# Substitutions in an antibody Fv against a DUF2635 protein

The target was a DUF2635 domain-containing protein from Enterobacterales.

Target sequence: MSQITVKAAPGVRVPREENARRYITDDTEVQVESTSAYYLRQISAGDLLIVAPGKVSSSSVGTKTKTEVSDGQS

Starting Fv, numbered sequentially along each chain: VH: EVQLVESGGGLVQPGGSLRLSCEASEITLSNYAMNWVRQAPGKGLEWVSIIQNSDSTYYADSVKGRFTISRDNSKNTMYLQMNSLRAEDTAVYYCARGRSFVTIDFWGQGTLVTVSS VL: QSVLTQPPSVSAAPGQKVTISCSGSSSLLASGLVSWYQQLPGTAPKLLIYDDNKRPSGIPDRFSGSKSGTSATLGITGLQTGDEADYYCGTLDISRISGVFGGGTKLTVL

All structures and effects on binding described here came from computational prediction, and none was measured in a laboratory.

## CDR-L1, CDR-L3 and CDR-H2

The first variant, VL S31N, left predicted affinity about the same. In CDR-L1, Ser31 had rested against target Ala37 and Leu40, whereas Asn31 reached only Ala37. Its contact with Leu40 therefore seemed dispensable, and the starting design remained the parent.

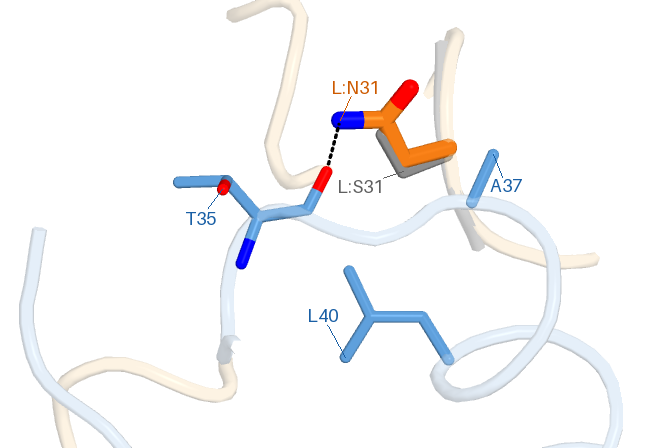
VL S31N near target Thr35, Ala37 and Leu40, with the old side chain gray, the new one orange and target residues blue. Only one of the repeated predictions is pictured each time, with dashes for its possible hydrogen bonds; the text counts only contacts that most of the models share.

Combining VH Y58N in CDR-H2 with VL I94F in CDR-L3 made the modelled interaction far weaker. VH Tyr58 had lain against target Ile50 and hydrogen-bonded to the backbone of Ile50 and Val51, while VL Ile94 had touched target Ile4 and Leu40. The variant could not be placed reliably on the target, so its contacts offered no explanation. Losing a ring at one site or crowding the other with a new one could each have been responsible.

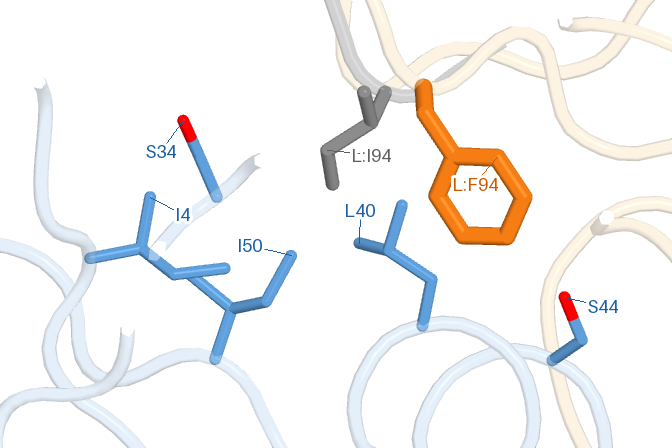
VL I94F with target Ile4, Ser34, Leu40, Ser44 and Ile50.

With VH Y58F alone, predicted affinity rose. Phenylalanine kept the ring against target Ile50 but, lacking a hydroxyl, gave up the backbone hydrogen bonds. Elsewhere, VH Ser100 switched its hydrogen bond from the backbone of target Ser44 to that of Ile43. A hydroxyl must shed water to enter an interface, and here its bonds may not have repaid that cost. This variant became the parent.

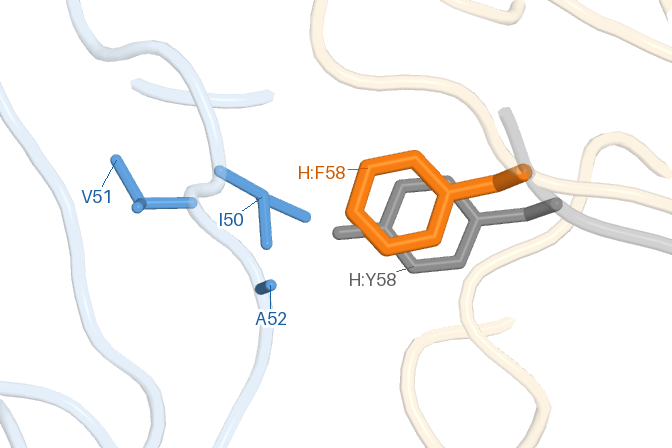
VH Y58F beside target Ile50, Val51 and Ala52.

Next came VH N53T with VL L92V, and predicted affinity fell. VH Asn53 had sat against Leu49 on a target strand, but threonine only grazed that residue, Ala9 and Pro10. VL Leu92 had met Ile43 on the target helix, whereas the shorter valine merely brushed Ser44. The Fv also shifted, and VL Ile97 lost target Met1. Both new side chains branch close to the backbone and may have lacked reach, although their effects could not be separated.

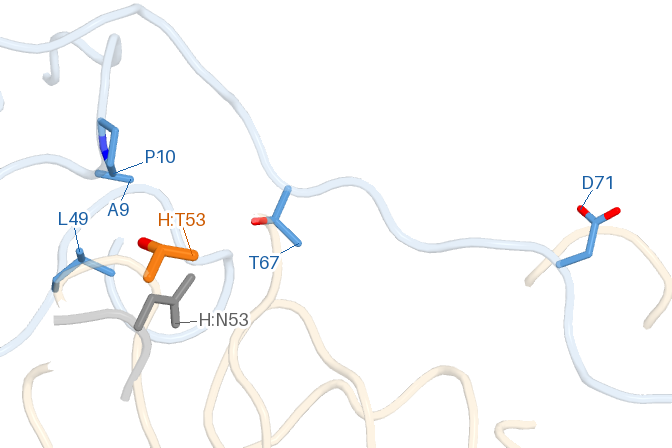
VH N53T with target Ala9, Pro10, Leu49, Thr67 and Asp71.

## CDR-H3 and the surrounding loops

A variant carrying VH F101I and VL S31I was expected to be a far weaker binder than the parent. In CDR-H3, Phe101 had pressed against target Ile50, and isoleucine found no lasting contact. VL Ile31 touched target Thr35 and Leu40 instead of Ala37 and Leu40. VH Ser100 and VL Leu92 both let go of target Ile43, while VH Ser100 and Val102 engaged Ser44. Loss of the aromatic ring was a plausible cause, but the VL substitution could have contributed.

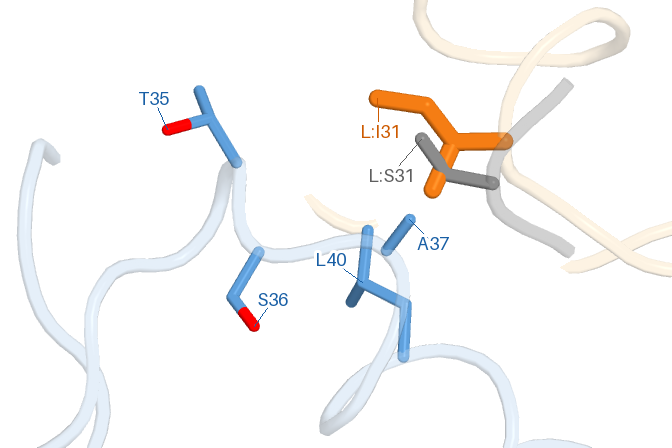
VL S31I alongside target Thr35, Ser36, Ala37 and Leu40.

VH S100D together with VL I94V lowered predicted affinity sharply. VH Ser100 had been tucked against target Ser44 and bonded to the backbone of Ile43, and VL Ile94 had contacted target Ile4 and Leu40. No dependable arrangement of the new complex emerged. On chemical grounds, aspartate could not replace serine as a hydrogen-bond donor, and valine offered less nonpolar surface, but neither explanation was isolated.

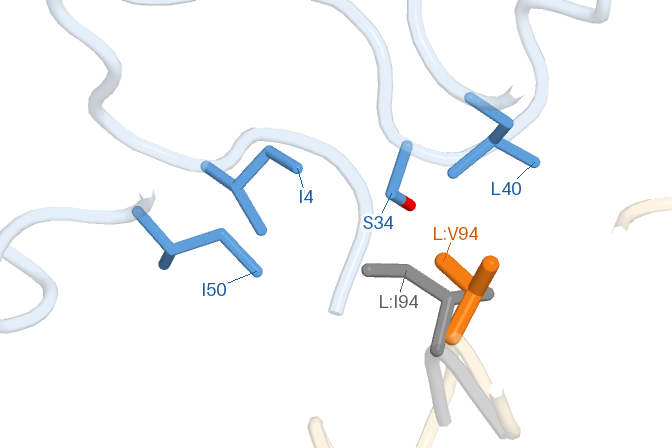
VL I94V, with the variant laid onto the parent's pose, near target Ile4, Ser34, Leu40 and Ile50.

In CDR-H1, VH Y32R made no appreciable difference to the modelled interaction. Neither tyrosine nor arginine held a consistent contact with the target, which probably explained why such a different side chain was tolerated. VL Ile97 lost target Met1 here too, suggesting that this contact mattered little. The substitution was not kept.

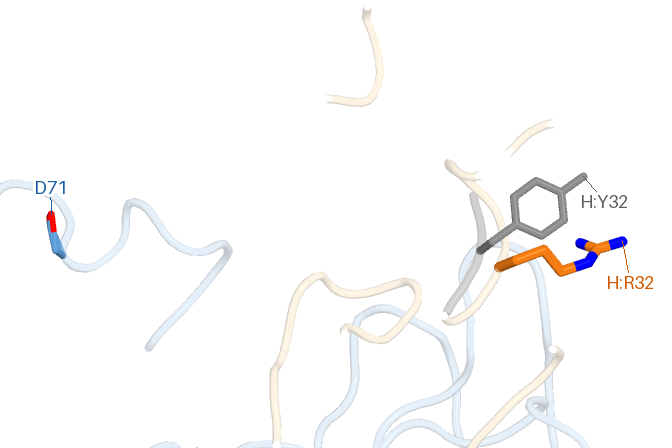
VH Y32R and target Asp71.

Predicted affinity was far lower with VH F101E. Where phenylalanine had contacted target Ile50, glutamate touched Ile43, Leu49 and Ile50 and hydrogen-bonded to the Ile50 backbone. However, the Fv moved, separating VH Gln52 from target Leu49 and VH Arg99 from target Ala45, and the VH Ser100 bond returned from target Ile43 to Ser44. Burying a charge among hydrophobic residues probably cost more than the added contacts repaid. As a single substitution, this tied the loss directly to VH position 101.

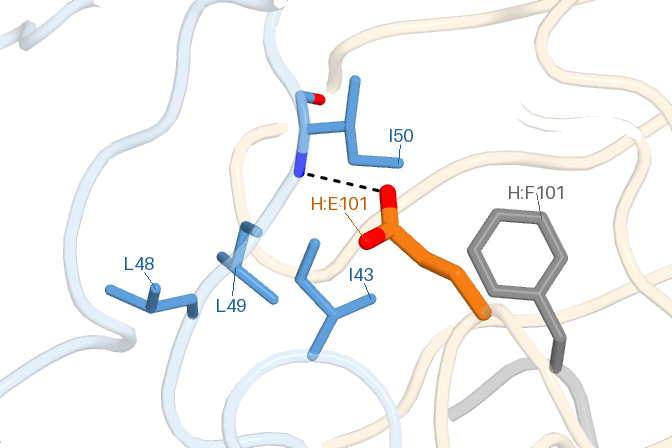
VH F101E among target Ile43, Leu48, Leu49 and Ile50.

When VH Q52L was paired with VL S31F, the modelled interaction became much weaker. VH Gln52 had leaned on target Leu49 and hydrogen-bonded to the backbone of Ile50. Leucine, whose side chain cannot form that bond, only skimmed both. VL Phe31 kept target Leu40 but not Ala37, and in the shifted complex VL Leu92 lost target Ile43. The missing hydrogen bond, the added bulk in CDR-L1, or both may have been to blame.

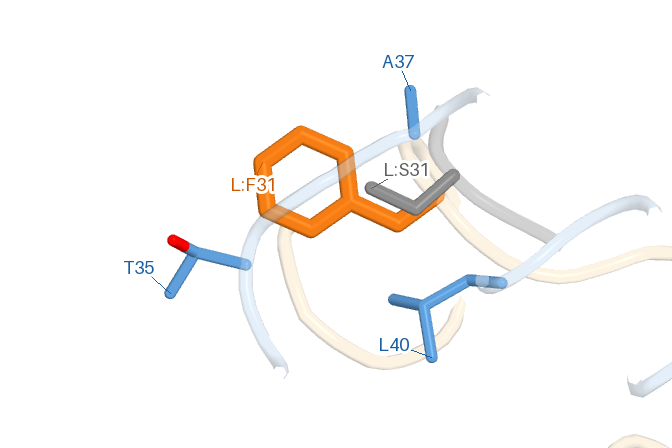
VL S31F near target Thr35, Ala37 and Leu40.

The pairing of VH Y32P and VL G32E brought a large fall in predicted affinity. VH position 32 still had no stable partner. VL Gly32 had scarcely reached target Ser44, whereas glutamate hydrogen-bonded to it and lay against Leu40. The Fv was displaced, with VH Ser100 again trading target Ile43 for Ser44. The added contacts did not account for the result. Proline may have distorted CDR-H1, or glutamate may have fitted poorly beside the target helix.

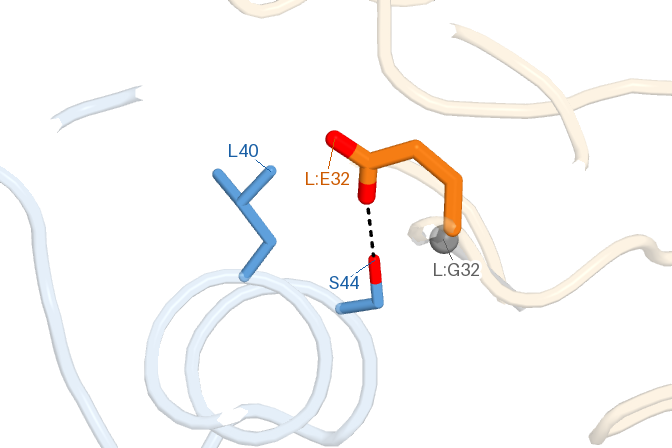
VL G32E with target Leu40 and Ser44, the parent laid onto the variant's pose.

## CDR-H2 and the target strands

VH N53Q/S54D strengthened the modelled interaction. VH Gln53 preserved the contact that asparagine had made with target Leu49. VH Ser54 had only brushed target Lys7 and Leu49, but aspartate settled against both and formed a salt bridge with Lys7.

As the Fv repositioned, VL Asp51 gained a hydrogen bond to target Ser44, VL Leu92 reached target Ile50, and VL Ile94 reached target Ser34. In exchange, VL Ser31 left target Ala37 and Leu40, and VL Leu33 left target Ser44. The charge pair was an attractive explanation, though neither substitution was tried alone. Both joined VH Y58F in the new parent.

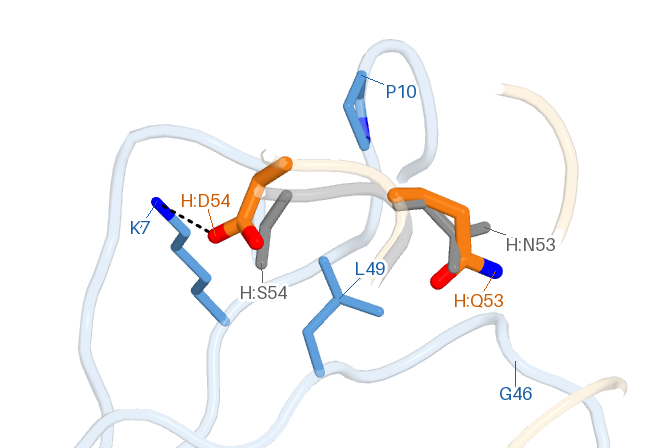
VH N53Q/S54D with target Lys7, Pro10, Gly46 and Leu49, the previous parent laid onto the new pose.

Against this parent, VH D55N/F58Y was expected to be a weaker binder. VH position 55 made no persistent contact as either residue. VH Phe58 had covered target Ile50 and Ala52, while tyrosine hydrogen-bonded to the backbone of both but stayed packed against Ala52 only. VH Thr103 gained a bond to target Ser44, VL Ile97 lost target Pro53, and VL Lys54 came close to the like-charged target Arg41. The result agreed with the earlier preference for phenylalanine, although removing the charge of VH Asp55 might also have mattered.

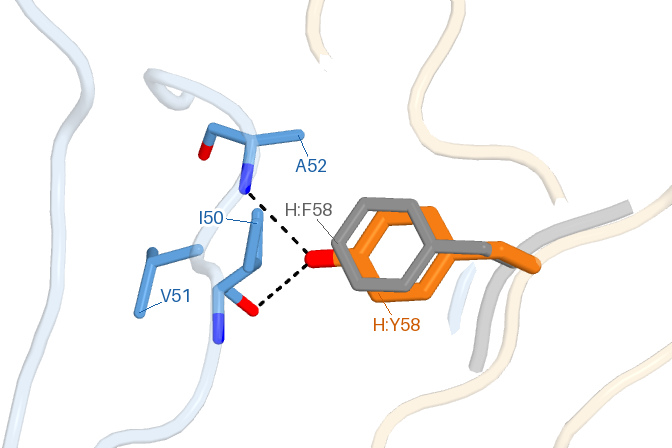
VH F58Y beside target Ile50, Val51 and Ala52.

## CDR-H1 and the loops beside the target helix

Predicted affinity held steady with VH N31K. The Fv shifted, but neither asparagine nor lysine at this CDR-H1 position engaged the target consistently. The added charge presumably stayed in solvent, and the parent was retained.

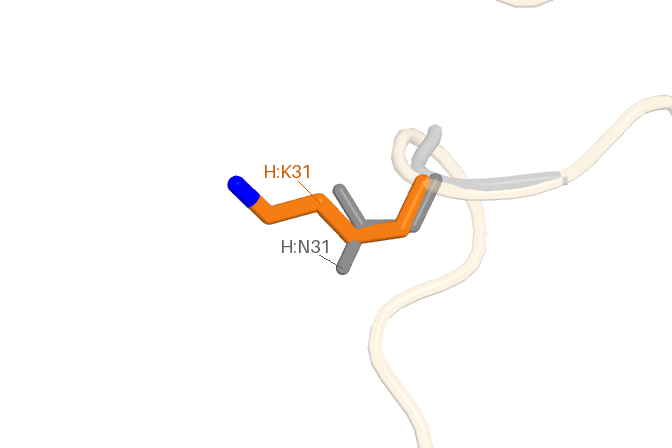
VH N31K, with no target residue close enough to be drawn.

VL D51S, in CDR-L2, left the modelled interaction essentially unchanged. Aspartate had hydrogen-bonded to target Ser44, which serine hardly reached. That bond may have been worth little more than the bonds to water it replaced, so it was unlikely to explain the gain from VH N53Q/S54D. The parent kept its aspartate.

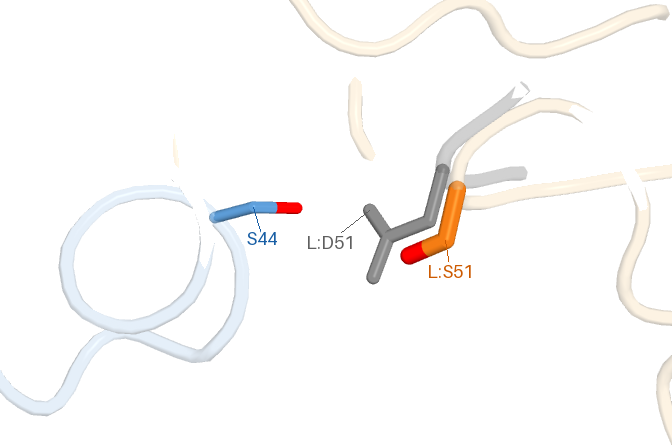
VL D51S next to target Ser44.

After VH R99Q in CDR-H3, predicted affinity was about level with the parent's. Arginine and glutamine both rested on target Ala45, suggesting that the contact relied on the side chain's nonpolar stem more than on its charge. The substitution was not carried forward.

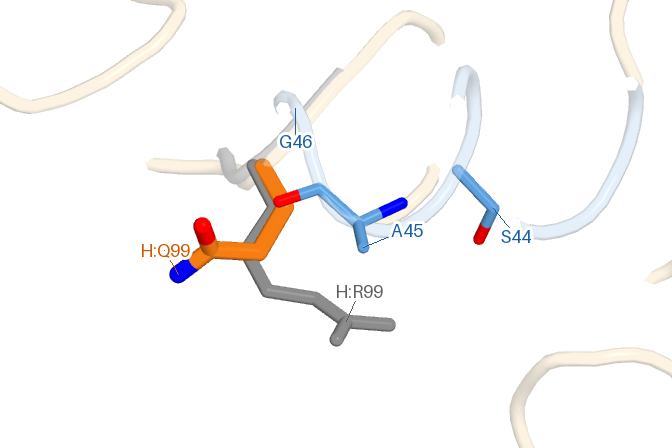
VH R99Q with target Ser44, Ala45 and Gly46.

## The interface as a whole

The best design carried VH N53Q/S54D/Y58F with an unchanged VL. Its predicted affinity was far higher than that of the starting Fv, and its interface was modelled with confidence.

Final sequence: VH: EVQLVESGGGLVQPGGSLRLSCEASEITLSNYAMNWVRQAPGKGLEWVSIIQQDDSTFYADSVKGRFTISRDNSKNTMYLQMNSLRAEDTAVYYCARGRSFVTIDFWGQGTLVTVSS VL: QSVLTQPPSVSAAPGQKVTISCSGSSSLLASGLVSWYQQLPGTAPKLLIYDDNKRPSGIPDRFSGSKSGTSATLGITGLQTGDEADYYCGTLDISRISGVFGGGTKLTVL

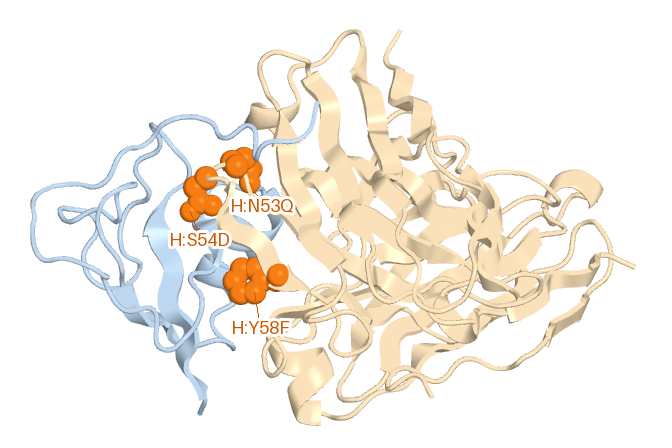
The whole final complex, with the target pale blue, the binder pale orange and side chains that differ from the start as orange spheres.

Overall, the predictions favored a nonpolar cover over target Ile50, supplied by VH Phe58 and Phe101 with VL Leu92 and Ile97. The clearest evidence was in VH, where phenylalanine was preferred to tyrosine at 58 and strongly preferred to glutamate at 101. Around this patch, the favored design used neutral polar side chains to bond to the target backbone: VH Gln52 to Ile50 and VH Ser100 to Ile43. It also placed VH Gln53 on target Leu49 and the acidic VH Asp54 opposite target Lys7, a benefit seen only for the pair.

The single substitutions tried at VH 31, 32 and 99 and at VL 31 and 51 changed predicted affinity little. The main thing to avoid was a charge in the hydrophobic patch. Less certainly, because they came in pairs, the predictions also disfavored removing the ring at VH 58 or 101, replacing VH Gln52 or Ser100, resizing VL Leu92 or Ile94, adding bulk at VL 31 or 32, and putting proline at VH 32 or threonine at VH 53. Extra hydrogen bonds alone were a poor guide, since several variants gained them while predicted affinity fell.